# Designing a nanobody against a CehA/McbA family metallohydrolase

Target, a CehA/McbA family metallohydrolase from Anaerolineae: MPTLKVDLHMHTCVSKDGVLRPAEIIKIARRKGLDRICITDHNSIEGALRAKELDPEFVIVGEEILTTHGEMLAFFVTEWVPPRLSPQETLDRLQAQGAVISISHPFDHHRAHWTEAMLESMLPRLDAVEAFNARTLQPAWNEQARVFAAAHALPVTAGSDAHTGWELGAAYQEVPGFSTAEEFRAGLPQAKLYGQLSPAWIHLFSRFNVWRGRLGLKPTLANSEL

Starting nanobody, numbered sequentially along its chain: QWQLVESGGGLVQAGGSLRLSCTASGFTVGDYWMGWYRQTAGNEREWVAFINAEGFIKYADSVKGRFTISRDNAKNTVYLQMNSLKPEDTAVYYCATRNPEGSGRASWGQGTPVTVSS

The two are predicted to dock like this:
């Protein structure tokens, strides 16, 4: 039974703090030995859709969605979900399209995050929680997510949260082979997570990229179509 | 096909007690996570309590000390014993489970209304 290595959390240049063109992400991720990737730009599916066109069998379309509370990760997205909806409305839209739902870096206090009580209110509607995010500054926040998931028998995901090429594959999971959202969801309880934390200075680089993007000086989808 | 049926709701005076039941079919309640939620009009569902397959139990702060979740595997039923009821406990109460063997998410019951009069 073949397992697949998947990195479920990453950003293209569509994200304000991301720099990677879709073609670059595909090239680097394949070179690092990943079998599939999910592209989860902030509040957009445009970068993921472009990457899917370039490599339909490798790329999963996803989205990282800011709700009125914390952020959600969605995999196998077919319809864009806008940001700043309530958690319940966001879940309604994701479930209606059959997306697989995880919760990005739930307890990372430097980013949009969740309380345990908020997550507990949503448990029956979640497929997973991100128990390892490579960009988390405090290892204890990943551990809190792992312990929470275990107590609730909730499957877990891992993601690099890559915004640069060297970060790709810093975290990933091995899952049973899949082709569809339903197959992927069914295999989540069997996932085996792997990861290393990215260095803390990477967050300064992300702030720099937001700044230069405001000035028109970072890669965009239009710039990547040579 | 997994199904949940809640019962035991009704009208009760403040300070009173009710026991809600959630009877499952299609699976064994002892093997899965089981939870109670409640919902008032115009609001999102609020988590109340859960019991997981290993028997770990947790309660929302608003009900801790007053509510008790339990299960009876012989009857394939999960209970919510509600004591010292307050008017703010008035809601429709729902039972939920996770279905890790299916492609769906949680299964919900239809809900059982509870009204606590002052």
């Amino acid at each position: 039974m073949p397992t697949l290595k998947v990195d479920l959390h990453m950003h293209t240049c569509v994200s304000k703090d991301g720099v990677l063109r879709p073609a670059e992400i595909i090239k680097i991720a394949r070179r690092k030995g990943l079998d599939r990737i999910c592209i989860t730009d902030h509040n957009s599916i445009e970068g993921a859709l472009r990457a899917k066109e370039l490599d339909p069998e490798f790329v999963i379309v996803g989205e990282e969605i800011l709700t009125t509370h914390g952020e959600m990760l969605a995999f196998f997205v077919t319809e864009w979900v806008p940001p700043r909806l309530s958690p319940q409305e966001t879940l309604d839209r994701l479930q209606a399209q059959g997306a697989v739902i995880s919760i990005s870096h739930p307890f990372d206090h430097h980013r949009a995050h969740w309380t345990e009580a908020m997550l507990e209110s949503m448990l029956p509607r979640l497929d997973a929680v991100e128990a390892f995010n490579a960009r988390t500054l405090q290892p204890a926040w990943n551990e809190q997510a792992r312990v929470f998931a275990a107590a609730h028998a909730l499957p877990v995901t891992a993601g690099s949260d890559a915004h640069t090429g060297w970060e790709l594959g810093a975290a990933y999971q091995e899952v049973p082979g899949f082709s569809t959202a339903e197959e992927f969801r069914a295999g989540l309880p069997q996932a085996k997570l792997y990861g290393q934390l990215s260095p803390a200075w990477i967050h300064l680089f992300s702030r720099f990229n937001v700044w230069r993007g405001r000035l028109g000086l970072k890669p965009t989808l239009a710039n990547s179509e040579l | 096909q997994w199904q949940l049926v809640e019962s035991g709701g009704g009208l009760v005076q403040a300070g009173g007690s009710l026991r809600l039941s959630c009877t499952a079919s299609g699976f064994t309640v002892g093997d899965y996570w089981m939870g109670w939620y409640r919902q008032t009009a115009g609001n999102e569902r609020e988590w109340v309590a859960f019991i997981n397959a290993e028997g770990f139990i947790k309660y929302a702060d608003s009900v801790k000390g007053r509510f008790t979740i339990s299960r009876d595997n012989a009857k394939n039923t999960v209970y919510l014993q509600m004591n010292s009821l307050k008017p703010e406990d008035t809601a429709v109460y729902y039972c939920a489970t996770r279905n890790p063997e299916g492609s769906g998410r949680a299964s919900w019951g239809q809900g059982t209304p509870v009204t606590v009069s002052s």

Nothing here was measured in the laboratory; all structures and binding effects are computed predictions.

Round 1. Changing G to A at position 104, in the binder's CDR3 loop, left predicted affinity about the same. Glycine had only grazed target R185, and alanine made no lasting contact. The starting design remained the reference, the best so far and the base for the next substitution.

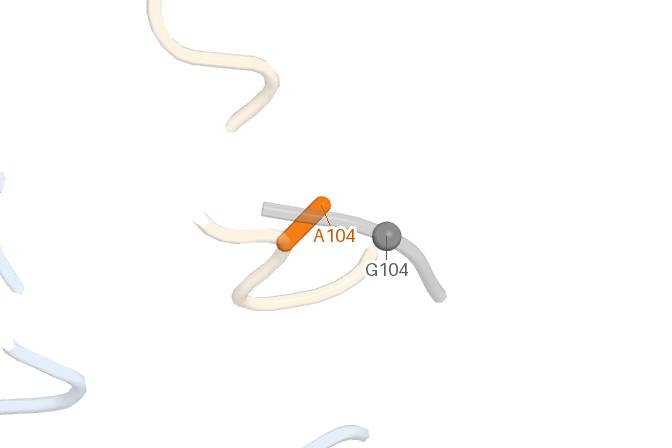
G to A at position 104, with the old residue gray, the new one orange and no target residue (blue in other close-ups) near enough to draw. Each close-up shows one of several predicted models, with close polar atoms joined by dashes; the text counts only contacts that most of the models share.

Round 2. W to Y at position 33 in CDR1, together with G to T at position 104, scored about level with the reference. Tryptophan had rested against target L123 and H152, while tyrosine kept only H152. Threonine added a hydrogen bond to target D127 and packing against P155. Loss and gain may have cancelled, and neither substitution was kept.

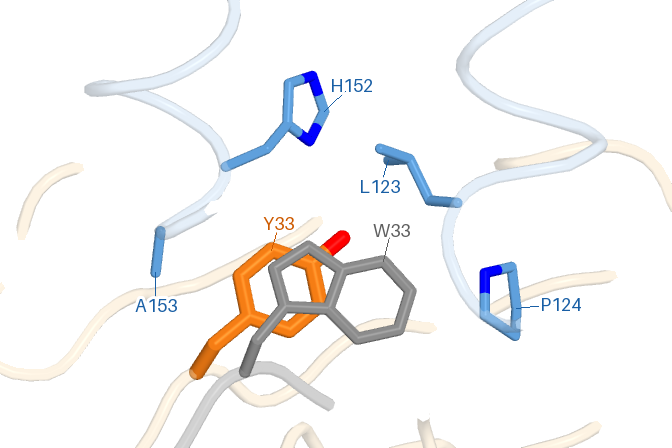
W to Y at position 33, with target L123, P124, H152 and A153.

Round 3. With R to F at position 98 in CDR3, predicted affinity was far lower. Arginine had hydrogen-bonded to the backbone of target L123 and L126, which a phenyl ring cannot do. That loss probably explains why the variant could not be placed reliably on the target.

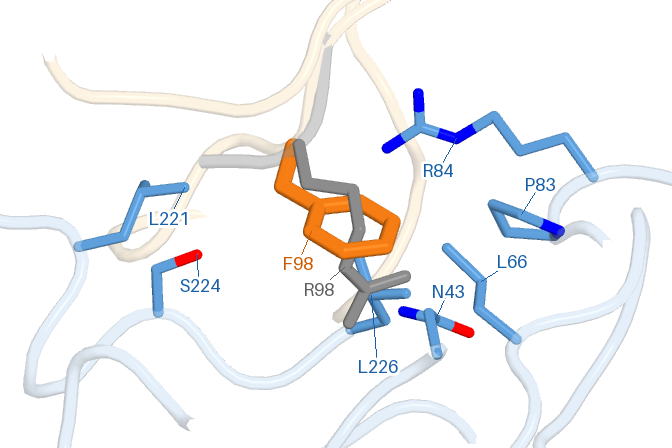
R to F at position 98, with target residues including N43, L66, P83 and R84.

Round 4. S to Y at position 103 in CDR3 was inferior by the score. Serine had only brushed target E182 and R185, yet with tyrosine the binding arrangement became uncertain. The bulky ring may have disturbed the loop, though such faint contacts do not establish a cause.

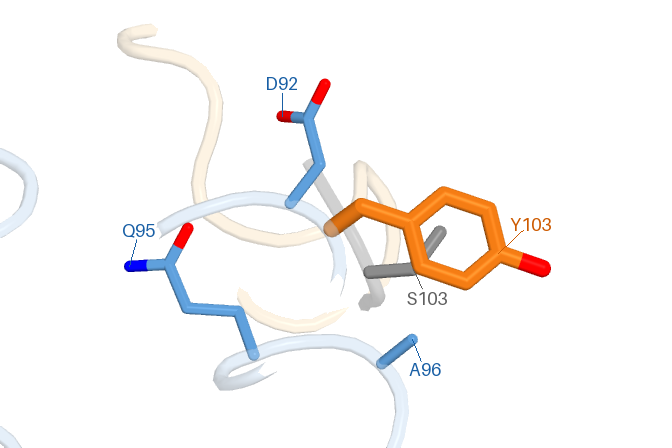
S to Y at position 103, with target D92, Q95 and A96.

Round 5. Substituting W to Q at position 33 gave much lower predicted affinity. No dependable model of the complex emerged. Flexible, polar glutamine was probably a poor replacement for the broad ring that had covered target L123 and H152.

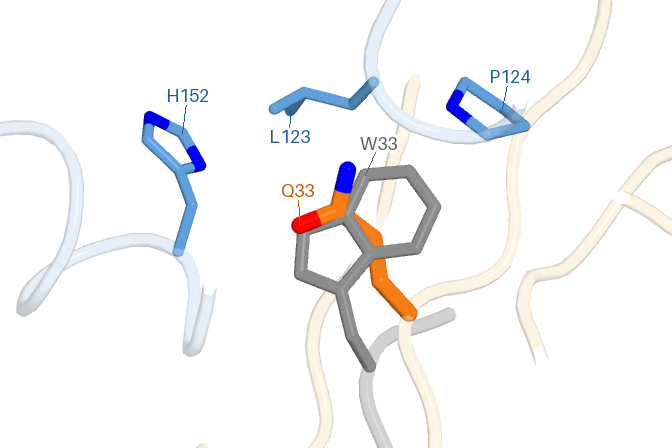
W to Q at position 33, with target L123, P124 and H152.

Round 6. P to H at position 100 and S to G at position 103, both in CDR3, were together superior by the score and became part of the reference. Neither proline nor histidine held a steady target contact, and glycine only skimmed target R185 and P189. Nearby, binder R98 traded its hydrogen bond to the backbone of target L126 for one to that of H152. Altered loop flexibility may have helped, but neither substitution can be credited alone.

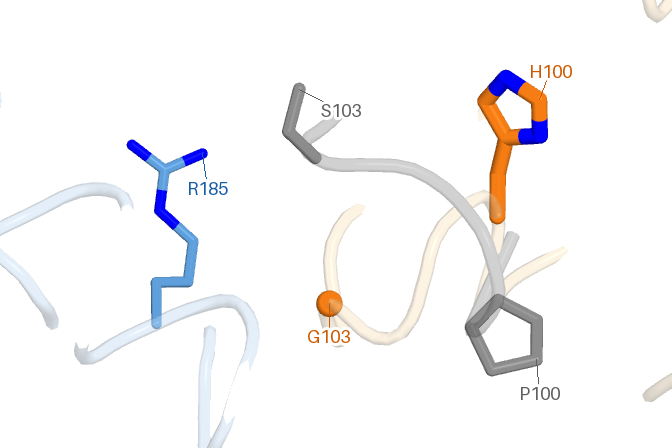
P to H at position 100 and S to G at position 103, with target R185.

Round 7. G to W at position 102 in CDR3 made little difference to the score and was not retained. Glycine had lightly touched target R185 and P189, and the much larger tryptophan found no steady partner. Binder W33 and R98 lost their hydrogen bonds to target H152 at no evident cost.

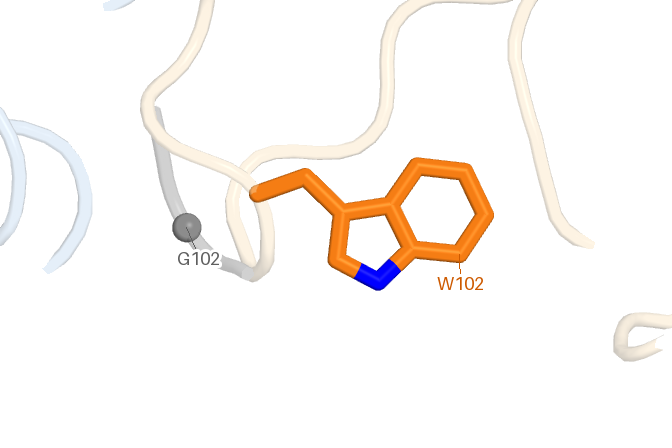
G to W at position 102, with no target residue close enough to draw.

Round 8. Predicted affinity was lower after G to I at position 104. In the reference, glycine lay at the fringe of target L123, L126, D127, L154 and P155. Isoleucine engaged none of them steadily, although binder W33 gained packing against L123. A bulky branched side chain may have strained the loop, but the contacts leave the cause open.

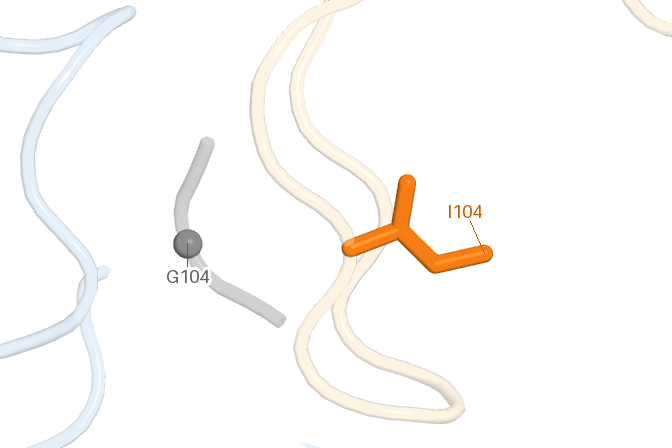
G to I at position 104, with no target residue within drawing range.

Round 9. W to L at position 33 was far inferior by the score. Tryptophan had both packed against and hydrogen-bonded to target H152, whereas the leucine variant had no convincing placement. Taken with the glutamine and tyrosine results, this suggested that the site favored an aromatic ring, and that hydrophobicity alone was insufficient.

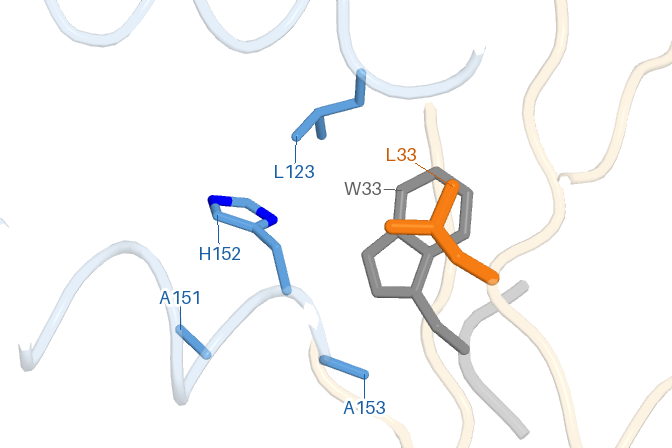
W to L at position 33, with target L123, A151, H152 and A153.

Round 10. F to Q at position 50, in CDR2, lowered predicted affinity sharply. Phenylalanine had lain against target A151 and H152, and with glutamine the modelled complex was unreliable. An amide presumably could not supply the same flat, nonpolar surface.

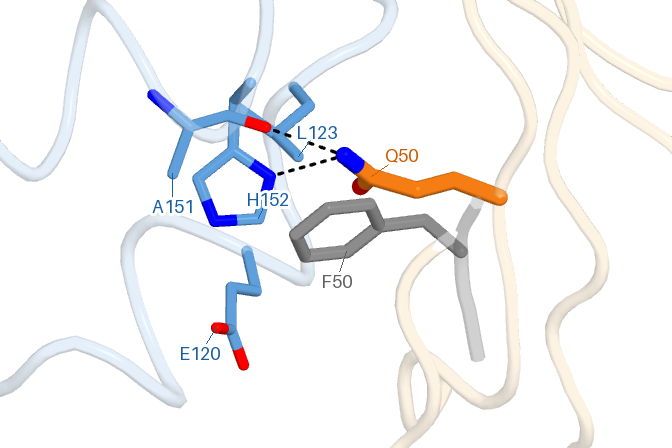
F to Q at position 50, with target E120, L123, A151 and H152.

Round 11. Pairing N to D at position 99 with A to E at position 106, both in CDR3, gave a design far inferior by the score. Asparagine had made no steady target contact, while alanine had packed against target P124 and shared a backbone hydrogen bond with it. The variant carried two extra negative charges and could not be positioned with confidence, so this round alone did not show which was responsible.

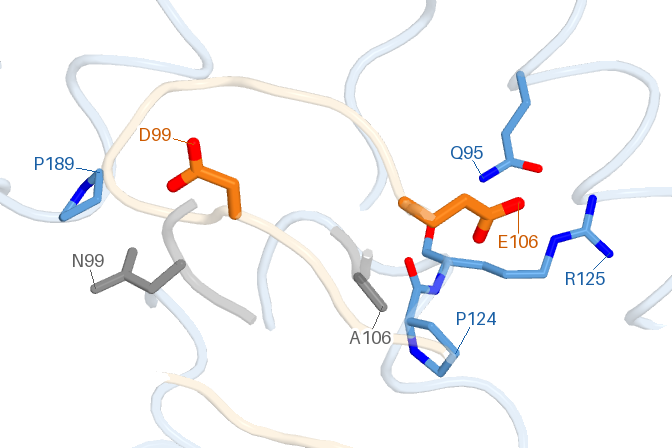
N to D at position 99 and A to E at position 106, with target Q95, P124, R125 and P189.

Round 12. For F to H at position 50, predicted affinity was far lower. No trustworthy arrangement replaced phenylalanine's packing against target A151 and H152. Histidine is also aromatic, but was probably too small or too polar for this patch.

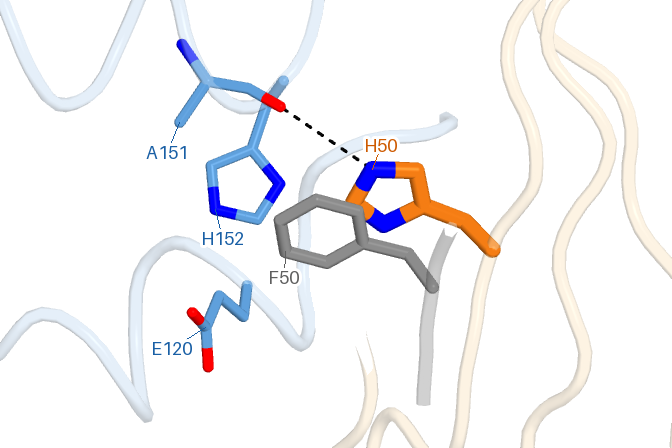
F to H at position 50, with target E120, A151 and H152.

Round 13. R to T at position 105 in CDR3 proved greatly inferior by the score. Despite lying near the like-charged target R185, arginine had formed a salt bridge with target D127 and a hydrogen bond to the backbone of target A99. Short, neutral threonine likely could replace neither, and the binder's placement became doubtful.

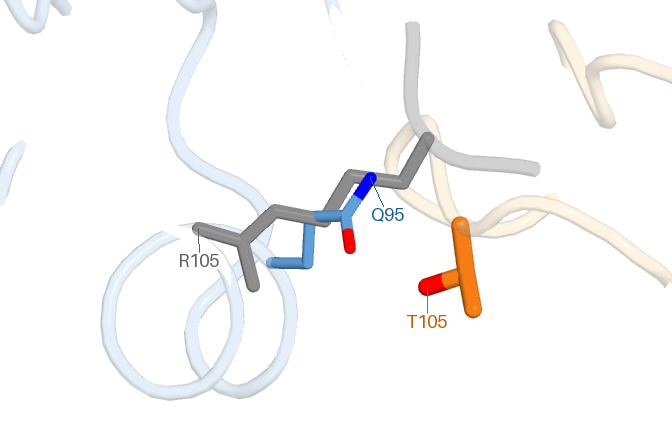
R to T at position 105, with target Q95.

Round 14. N to D at position 52 in CDR2, combined with G to S at position 103, left predicted affinity much lower. The complex was poorly defined. Asparagine had hydrogen-bonded to the backbone of target A151, and aspartate lacks its donor group. Since serine had been tolerated in the starting design, aspartate was the likelier cause, though it was not tested alone.

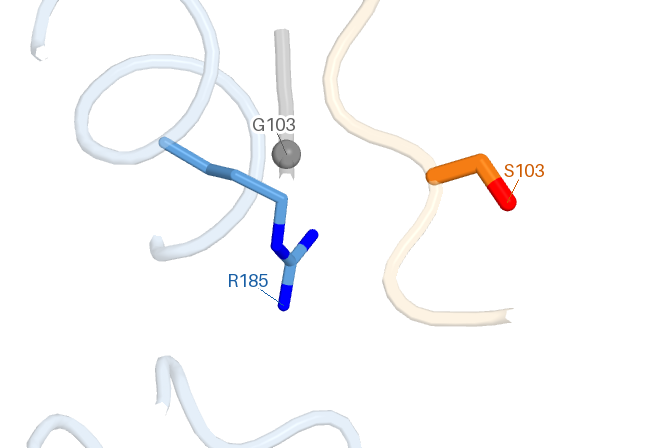
G to S at position 103, with target R185.

Round 15. The design with N to V at position 99 and R to E at position 105 was inferior by the score. The binder docked differently, with the previously unengaged position 99 packing against target L66 and glutamate just reaching target T68 and H69. Reversing the charge that had paired with target D127 may have disfavored the original site.

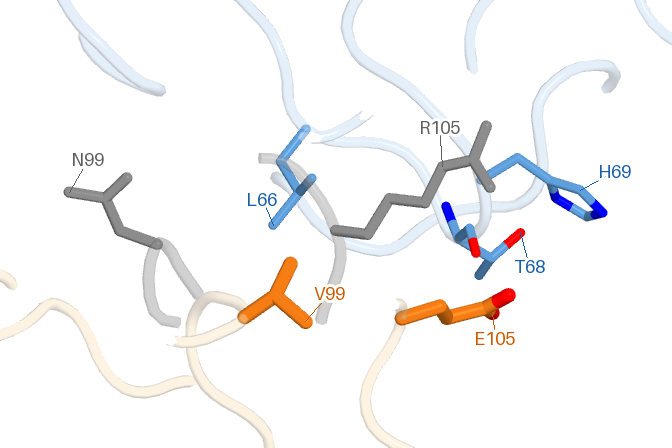
N to V at position 99 and R to E at position 105, with target L66, T68 and H69.

Round 16. A to E at position 106, on its own, gave far higher predicted affinity and became the reference. Glutamate kept alanine's packing against target P124, gave up the backbone hydrogen bond there and bonded to target Q95 instead. As the binder shifted, its W33 gained packing against target L123 and P124 and moved its hydrogen bond to the backbone of H152. Binder R98 lost its bond to that backbone, and binder K58 stopped packing against target E120. The longer polar side chain plausibly seated the binder better. By comparison, D99 appeared to have spoiled the combination in round 11.

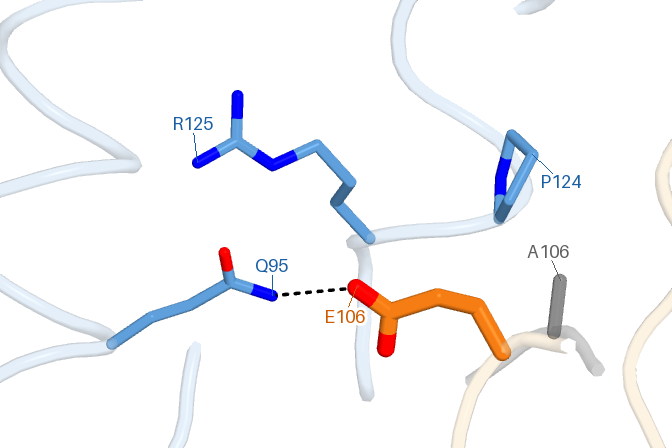
A to E at position 106, with target Q95, P124 and R125.

Round 17. F to Y at position 50 was far inferior by the score and was discarded. Phenylalanine had been resting against target L123 and H152. Tyrosine exchanged L123 for E120 and added a hydrogen bond to H152. Binder K58 regained packing against target E120, but binder E44 lost its hydrogen bond to target S86, and binder W47 lost contact with target A117. As with glutamine and histidine, added polarity seemed unwelcome here.

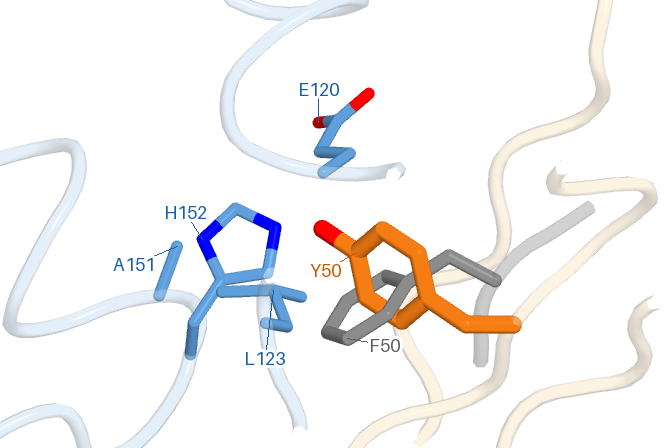
F to Y at position 50, with target E120, L123, A151 and H152.

The best design came from round 16 and carried P to H at position 100, S to G at position 103 and A to E at position 106. Its interface was confidently modelled, and its predicted affinity was far higher than at the start.

Final sequence: QWQLVESGGGLVQAGGSLRLSCTASGFTVGDYWMGWYRQTAGNEREWVAFINAEGFIKYADSVKGRFTISRDNAKNTVYLQMNSLKPEDTAVYYCATRNHEGGGRESWGQGTPVTVSS

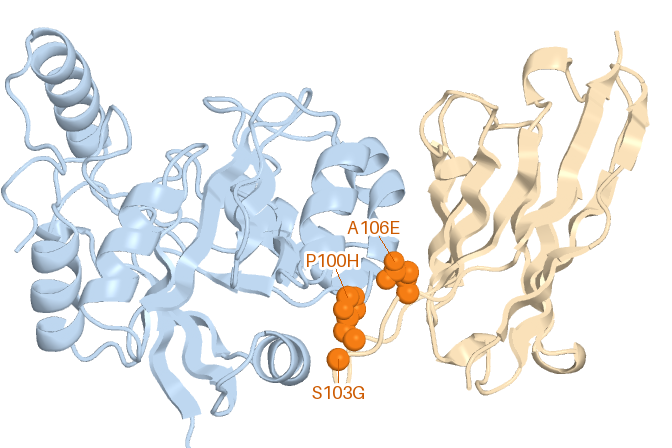
The whole final complex, with the target pale blue, the binder pale orange and side chains that differ from the start as orange spheres.

Against this target, the predictions favor aromatic cover over L123, P124 and H152, supplied by binder W33 and F50. Around it, they favor hydrogen-bond donors for the target's backbone, namely binder R98 and probably N52, and a glutamate at 106 that reaches target Q95. In the final model, R98 also formed a salt bridge with target D127, while binder H100 packed against target D127, L154 and P155. Binder R105 mattered earlier but was not among the final contacts.

Framework residues completed the modelled interface, though none was varied. The binder's aromatic Y37, W47 and W108 lay along the target stretch from A117 to P124, its K58 paired with target E116 and E120, and its E44 met target S86 and Q88.

The predictions argue against nonaromatic residues at binder position 33, more polar ones at 50, and replacing arginine at 98 or 105. They also disfavor bulky side chains at 103 and 104 and, less certainly, aspartate at 52 or 99.